# Nanobody mutations against a DUF971 family protein from Silvimonas

Target, a Silvimonas DUF971 family protein (possibly one domain of it): MTPQQVVLTAQTLLLDWGDGPLRLTHVQLRAACRCSQCEAARRQGRGQTPAQDIRITRVEPLGHYAVQLVFSDGHDRGIYPWSMLRQLAA

Starting binder, a 122-residue nanobody: QVQLQESGGGLVQAGGSLRLSCAASGTILSTVVTGWYRQAPGKERELVAGILGKIILEYADSVKGRFTISRDNAKNTVYLQMNSLKPEDTAVYYCAVSYSKGLGWDEKYDYWGQGTQVTVSS

In silico complex, binder last:
């Protein structure tokens, strides 16, 4: 479930479960946030395309099943299960 | 008491390689954040790479695929493999440890080594 390697660069989050690297841009990840705040905004028609210069500023493991990502816009509520990340990169 | 000892610096020609080592006592590097920083003359100290468990942070713009951080848990040592070295990589390199739960660009580090000099000649 946990990837063998996770690499945060200035442009991508790179994930490898042993079957080759999968890449997600920081914009893709910010847009995909499923926290209650982001979901509420989408229900109210206020979902937005993130700024193209958005960056992940911090990665924090959450047990063995997910990571929390903090973004340059101050958004810190995003929790990303490894399975979600694998599906997004597919 | 946490102590960090860098080694592996020296003089190398442009295009060459060096591997820096950071050996630790008083902490287990596999359980903490470890970072490599560098400080060139007249410049601010800057994060080069960090590692926490399976998560690696790379400072891609300045070192773009040339530097790789790794850890040997049996030796309680973190490495920085530096390839395709350029004169602008000339700096004192420091390893540092943080007891933070995450890896980030603005992380504050709790313990620092004394540094090792890397000099890249043209």
């Amino acid at each position: 479930m946990t990837p063998q390697q996770v690499v945060l660069t200035a442009q991508t989050l790179l994930l490898d479960w042993g079957d080759g690297p999968l890449r997600l841009t920081h914009v893709q990840l910010r847009a995909a946030c499923r926290c209650s705040q982001c979901e509420a905004a989408r229900r109210q028609g206020r979902g937005q395309t993130p700024a193209q210069d958005i960056r992940i500023t911090r990665v924090e493991p959450l047990g063995h099943y997910a990571v929390q990502l903090v973004f340059s816009d101050g958004h810190d509520r995003g929790i990303y299960p490894w399975s979600m990340l694998r599906q997004l990169a597919a | 008491q946490v102590q960090l000892q860098e080694s592996g610096g020296g003089l190398v020609q442009a295009g060459g390689s060096l591997r820096l080592s950071c050996a630790a006592s008083g902490t287990i590097l596999s359980t903490v954040v470890t970072g490599w920083y560098r400080q060139a003359p007249g410049k601010e100290r800057e994060l080069v790479a960090g590692i926490l468990g399976k998560i690696i942070l790379e400072y891609a713009d300045s070192v773009k695929g040339r530097f790789t951080i790794s850890r040997d848990n049996a030796k309680n040592t973190v490495y920085l493999q530096m390839n395709s070295l350029k004169p602008e990589d000339t700096a004192v390199y420091y390893c540092a440890v943080s007891y933070s739960k995450g890896l980030g660009w603005d992380e504050k580090y709790d313990y620092w080594g004394q540094g090792t000099q890397v000099t890249v000649s043209s």

The site centers on two target strands, Gln4 to Leu8 and Thr57 to Pro61. In the starting design, the binder's CDR2 pairs its backbone with the first and CDR3 with the second, where binder Ser100 and Glu107 also engage target Arg58. Numbering is sequential along each chain and follows no antibody scheme.

All structures and binding effects described here are computed, not measured. Each variant is made from the running best, initially the starting design.

## L52F and L57T

Binder Leu52, which rests on target Pro61, becomes phenylalanine, and binder Leu57, which rests on target Leu8, becomes threonine. The predicted verdict on binding: worsened, so the starting design stays.

Phe52 keeps the proline contact, but the pose shifts. Binder Thr57 forms backbone hydrogen bonds with target Val6 and Leu8, while binder Ile55 leaves target Val59 and Pro61 for Pro3 and Gln4. The loss cannot be assigned to either mutation alone.

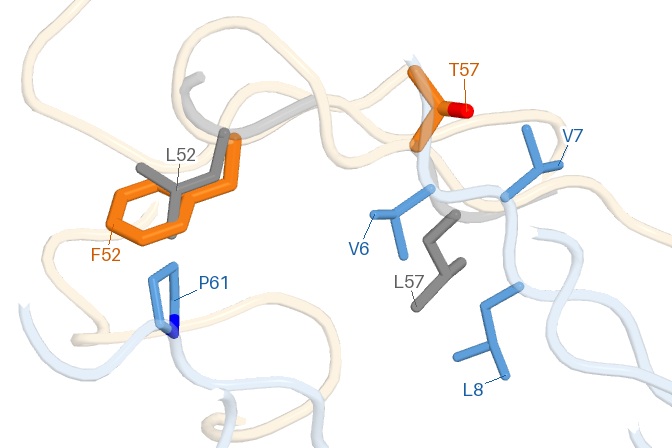
L52F and L57T with target Val6, Val7, Leu8 and Pro61, showing old side chains in gray, new ones in orange and target residues in blue. These views use one predicted model apiece and draw its polar contacts as dashes; the description keeps to bonds found in a majority of the models.

## E58M

Binder Glu58, which touches target Val7 and pairs its backbone with Leu8, becomes methionine. The change seems to help predicted binding, and this variant becomes the running best.

Met58 lies against target Leu8, and the pairing slips by one residue: binder positions 55, 57 and 59 now make the backbone bonds formerly made by 54, 56 and 58. Binder Ile56 takes over target Val59 and Pro61 from Ile55. Methionine probably suits this register because it can cover a leucine without burying a charge.

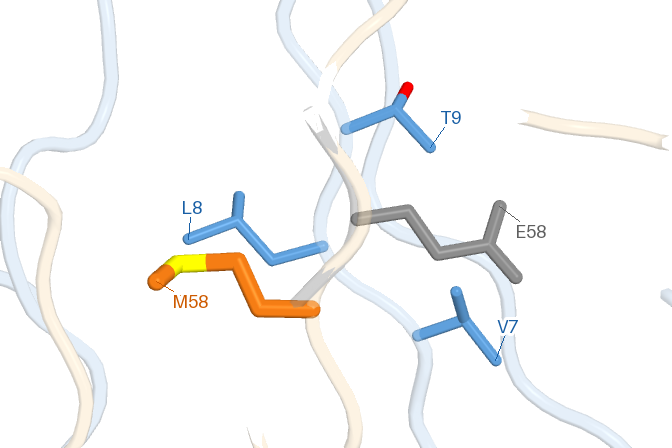
E58M with target Val7, Leu8 and Thr9.

## L57Y and G104W

Binder Leu57, now touching target Gln5 and Val7 and backbone-bonded to Val6 and Leu8, becomes tyrosine. Binder Gly104, which grazes target Thr57 and Arg58, becomes tryptophan. Compared with the running best, the pair produces looser predicted binding and is dropped.

Tyr57 preserves the leucine's contacts. Trp104 lies on target Thr57 and Arg58, while binder Trp105 loses its backbone bond and packing with that threonine and contacts target Leu8 and Ile56. Bulk at 104 may disturb CDR3, though this variant does not isolate it.

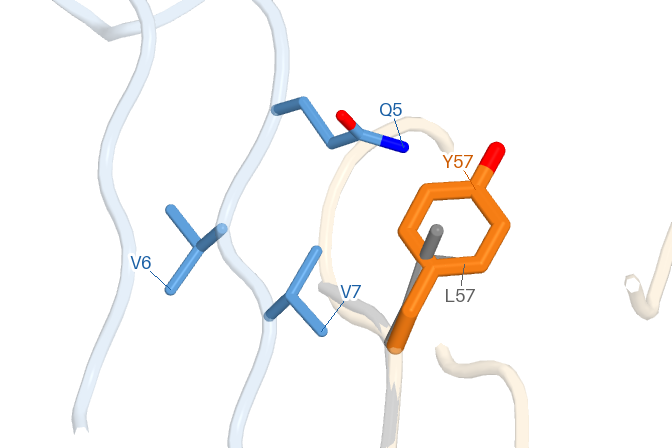
L57Y with target Gln5, Val6 and Val7.

## G102Y

Binder Gly102, in faint contact with target Arg58, Val59 and Glu60, becomes tyrosine. The modelled interaction is essentially unaffected, and glycine stays.

Tyr102 leans on target Arg58 and Glu60. The arginine gains a salt bridge with binder Asp106 but loses its bonds to binder Ser100 and Glu107, so gains and losses may cancel.

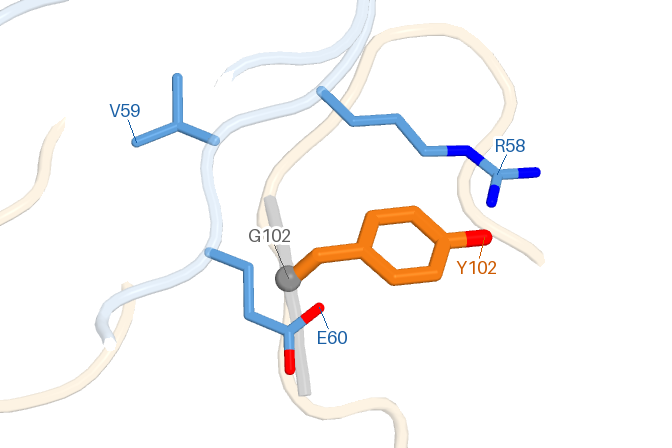
G102Y with target Arg58, Val59 and Glu60.

## G104Y

Binder Gly104, at the edge of target Thr57 and Arg58, becomes tyrosine. Set against the running best, the variant is predicted to bind far more weakly and is discarded.

The ring settles on target Arg58, which loses its hydrogen bond to binder Ser100 and salt bridge to Glu107. Binder Trp105 again picks up target Leu8 and Ile56. A side chain here probably disrupts a loop arrangement that glycine's small size and flexibility allow.

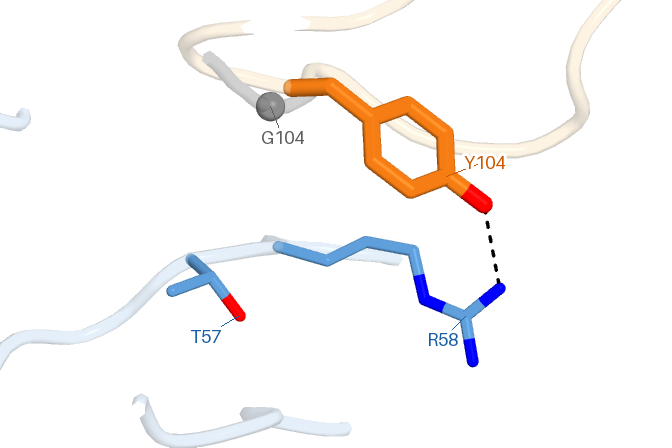
G104Y with target Thr57 and Arg58.

## L57T

Binder Leu57, whose side chain covers target Gln5 and Val7, becomes threonine. The computed verdict on binding: improved, and L57T joins E58M in the running best.

The threonine gives up that packing but keeps the backbone bonds to target Val6 and Leu8. Binder Ile55 gains packing against target Val6, and binder Asp61 leaves target Ala10. Being beta-branched, threonine favors an extended strand and may steady the pairing. Its earlier loss alongside L52F could reflect that partner mutation or the absence of Met58.

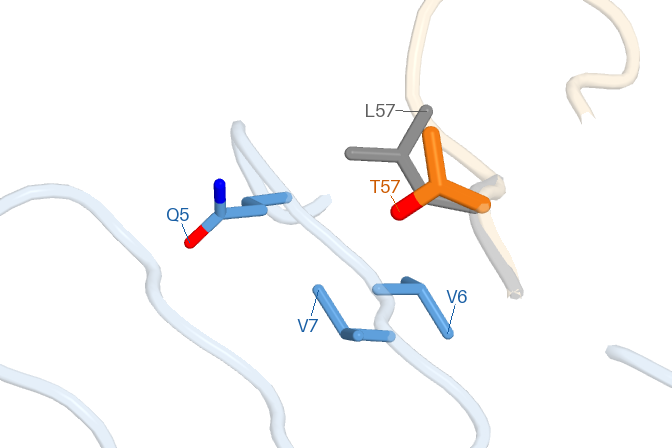
L57T with target Gln5, Val6 and Val7.

## L103Y

Binder Leu103, which shares a backbone hydrogen bond with target Val59, becomes tyrosine. The change seems to hurt predicted binding badly and is not kept.

The backbone bond survives, but contacts vanish elsewhere: binder Ile56 with target Val59, binder Trp105 with target Thr57, and binder Lys64 with target Gln11. In this design, the ring may fit only at the expense of nearby packing.

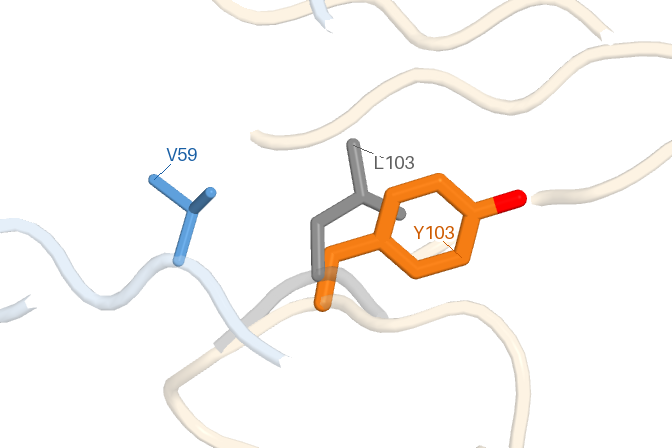
L103Y with target Val59.

## I56H

Binder Ile56, seated on target Val59 and Pro61, becomes histidine. Compared with the running best, this produces much looser predicted binding, so isoleucine stays.

His56 retains target Pro61 and reaches Val6 and Trp82, but loses Val59. Binder Lys64 also leaves target Gln11 and approaches the like-charged target Arg23. The likely main cost is burying a polar ring in a hydrophobic patch without a hydrogen-bond partner.

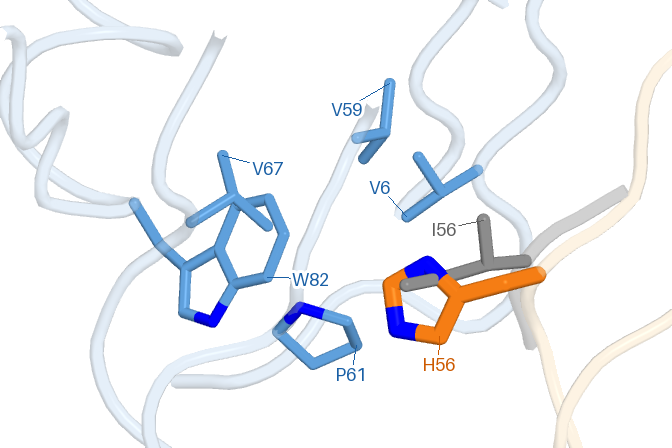
I56H with target Val6, Val59, Pro61, Val67 and Trp82.

## Y59F

Binder Tyr59, which lies on target Val7 and pairs its backbone with Leu8, becomes phenylalanine. The predicted interaction is about the same, and tyrosine is retained.

Phe59 makes the same contacts, suggesting that the hydroxyl contributes little.

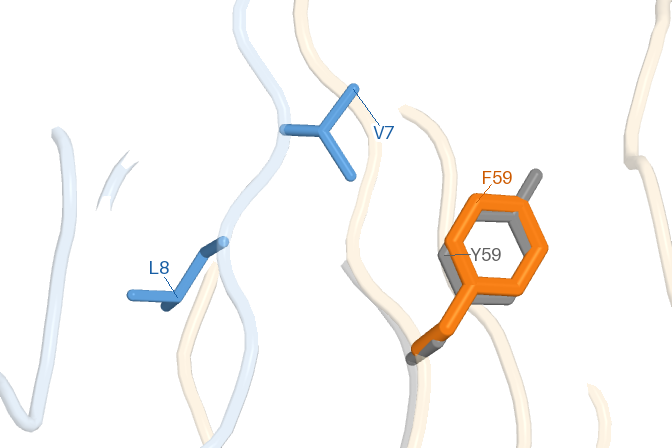
Y59F with target Val7 and Leu8.

## L103M

Binder Leu103, backbone-bonded to target Val59, becomes methionine. The variant and the running best are expected to bind about equally, so leucine stays.

Met103 keeps the bond and nothing else changes. A flexible hydrophobic chain apparently fits the space leucine occupies.

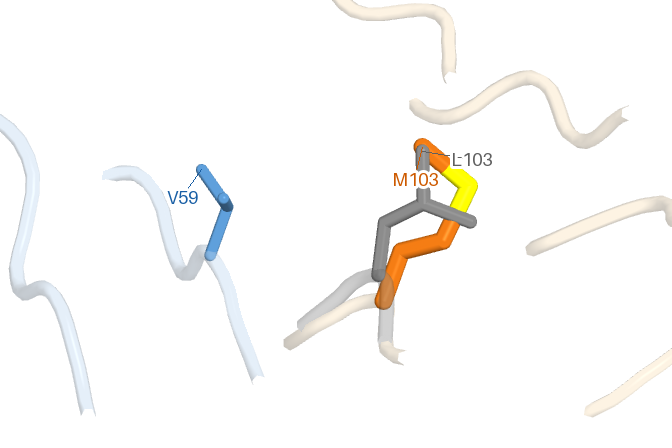
L103M with target Val59.

## I56F and E107I

Binder Ile56, on target Val59 and Pro61, becomes phenylalanine, and binder Glu107, salt-bridged to target Arg58, becomes isoleucine. The predicted verdict on binding: improved, and both mutations enter the running best.

Phe56 keeps the old contacts and adds target Val6, Val67 and Trp82. Ile107 lies against target Arg58, while binder Asp106 gains packing there and on target Thr57, to which it also hydrogen-bonds. Binder Lys64, Ser100 and Lys101 loosen their hold on target Gln11, Arg58 and Glu60, respectively. Fuller hydrophobic coverage, the rearranged CDR3 contacts or both could explain the gain.

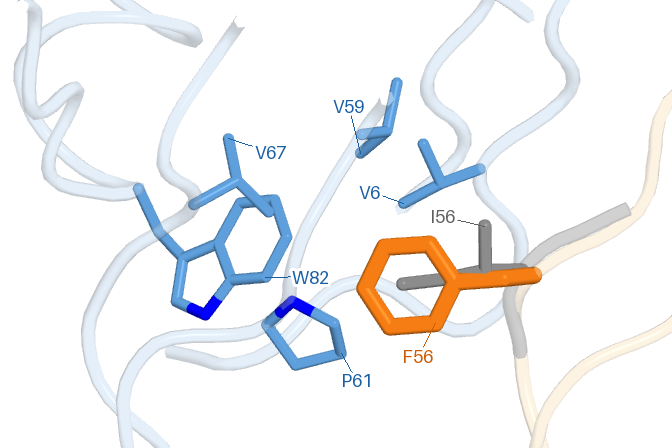
I56F with target Val6, Val59, Pro61, Val67 and Trp82.

## S100T

Binder Ser100, now only brushing target Arg58, becomes threonine. The change seems to do nothing to predicted binding and is left out.

Thr100 makes no lasting contact with the target, so its extra methyl group probably has nothing to act on.

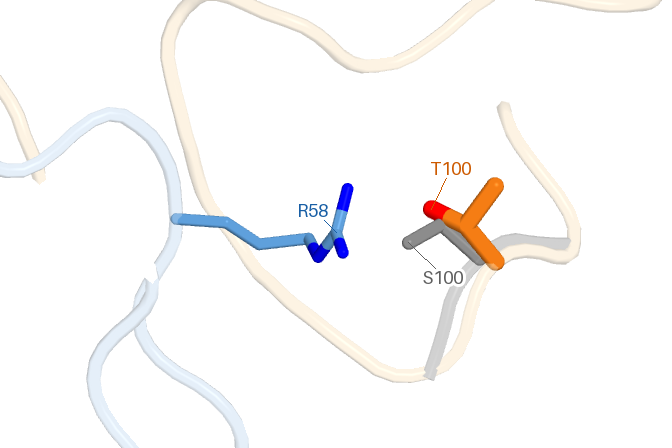
S100T with target Arg58.

## F56I and M58L

Binder Phe56, spanning target Val6, Val59, Pro61, Val67 and Trp82, reverts to isoleucine, and binder Met58, on target Leu8, becomes leucine. The pair produces predicted binding equivalent to that of the running best, which stands.

Leu58 holds target Leu8, while binder Ile56 reaches only target Val59 and Pro61. Unless leucine compensates, the ring's wider reach matters less than it appears. This hints that E107I contributes to the earlier gain, though no variant tests it alone.

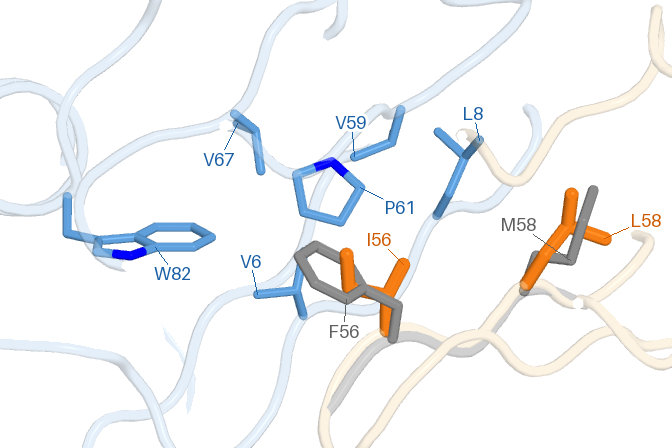
F56I and M58L with target Val6, Leu8, Val59, Pro61, Val67 and Trp82.

## M58V

Binder Met58, against target Leu8, becomes valine. The computed interaction is largely unaffected, and methionine remains.

Val58 still reaches that leucine, and binder Asp61 gains a hydrogen bond to the backbone of target Ala10. Hydrophobic character seems to matter more here than exact shape.

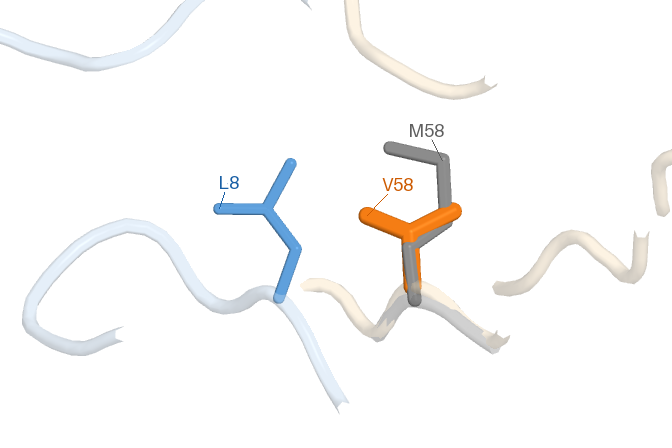
M58V with target Leu8.

## L103Y with Phe56 and Ile107 present

Binder Leu103, still backbone-bonded to target Val59, again becomes tyrosine. The variant and the running best are predicted to bind about the same, and leucine is kept.

Tyr103 retains the bond and also rests against that valine, without the earlier losses elsewhere. Tolerance of the ring thus appears to depend on its surroundings, which now include I56F and E107I.

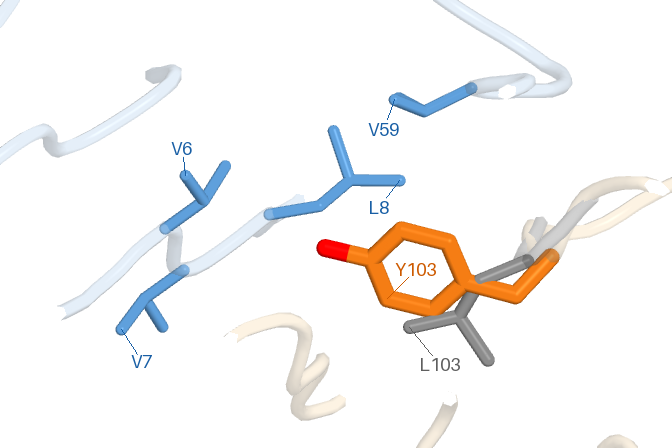
L103Y with target Val6, Val7, Leu8 and Val59.

## Y59D and K101M

Binder Tyr59, on target Val7 and backbone-paired with Leu8, becomes aspartate. Binder Lys101, which skims target Glu60 and Pro61, becomes methionine. The predicted verdict on binding: greatly worsened, and neither is adopted.

The variant cannot be placed reliably on the target, so contacts offer no explanation. Aspartate is charged and a poor strand former, making it a plausible cause, but K101M cannot be excluded.

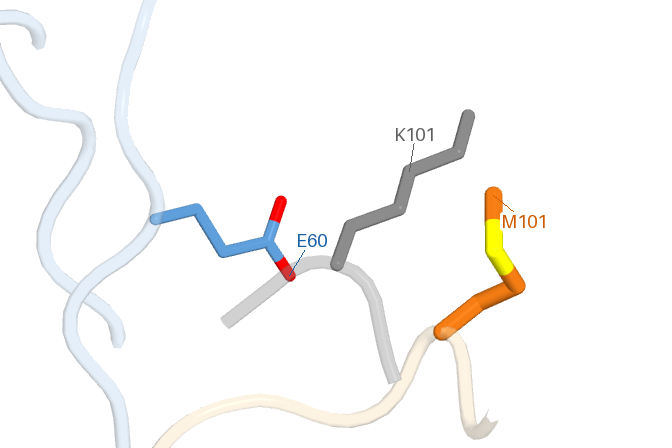
K101M with target Glu60, with the variant overlaid on the earlier design's pose.

## F56Y

Binder Phe56, amid target Val6, Val59, Pro61, Val67 and Trp82, becomes tyrosine. The change seems to make no real difference to predicted binding, so phenylalanine stays.

Tyr56 touches the same residues. Unlike histidine, it keeps an all-carbon ring, which may be why the patch accepts it.

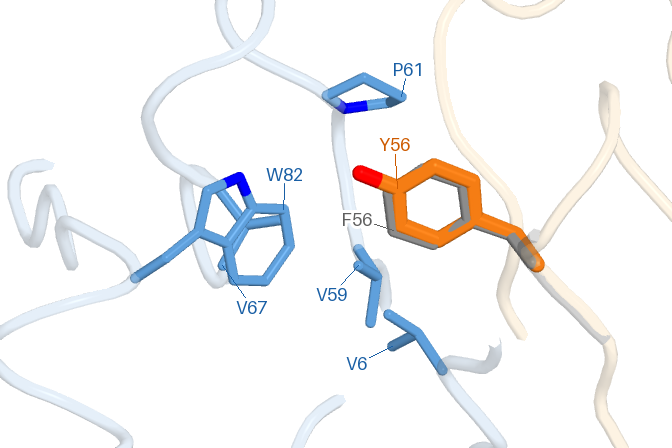
F56Y with target Val6, Val59, Pro61, Val67 and Trp82.

## G104D

Binder Gly104, in light contact with target Leu8, Thr57 and Arg58, becomes aspartate. Compared with the running best, this produces looser predicted binding and is dropped.

Asp104 forms a salt bridge with target Arg58, and binder Ser100 and Asp61 regain bonds to target Arg58 and Ala10, respectively. However, binder Asp106 loses its hydrogen bond to target Thr57 and its packing on that residue and Arg58. Disturbing the loop probably costs more than the new charge pair returns.

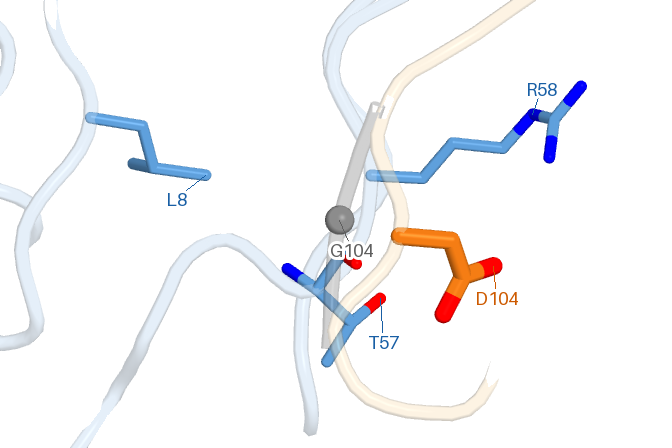
G104D with target Leu8, Thr57 and Arg58.

## Final design: I56F, L57T, E58M and E107I

The overall best carries these four mutations. It is predicted to bind far better than the starting design, with a confidently modelled interface.

Final sequence: QVQLQESGGGLVQAGGSLRLSCAASGTILSTVVTGWYRQAPGKERELVAGILGKIFTMYADSVKGRFTISRDNAKNTVYLQMNSLKPEDTAVYYCAVSYSKGLGWDIKYDYWGQGTQVTVSS

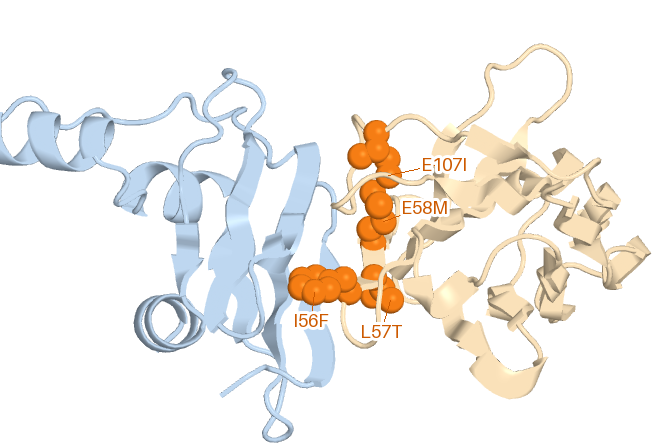
The whole final complex, with the target in pale blue, the binder in pale orange and the side chains that differ from the start as orange spheres.

## What the target wants from a binder

The predictions favor backbone pairing with both target strands. Binder positions 55, 57 and 59 pair with target Val6 and Leu8, while binder 103 and 105 pair with target Val59 and Thr57. In this register, strand-forming threonine is preferred to leucine at binder 57.

Around the pairing, they favor hydrophobic side chains. Binder 56 faces the patch around target Val59 and Pro61 and accepts phenylalanine, tyrosine or, at least alongside Leu58, isoleucine. Binder 58 covers target Leu8 with methionine, leucine or valine, and binder 59 covers target Val7 with tyrosine or phenylalanine. In CDR3, the favored arrangement has leucine or methionine at 103, glycine at 104, and Asp106 and Ile107 meeting target Arg58 with a salt bridge and packing.

The predictions argue against histidine at binder 56, replacing Gly104 with an aromatic or aspartate, and combining Y59D with K101M. Tyrosine at binder 103 is harmful in one background and neutral in another. An added contact, even a salt bridge, is best judged together with the contacts it displaces.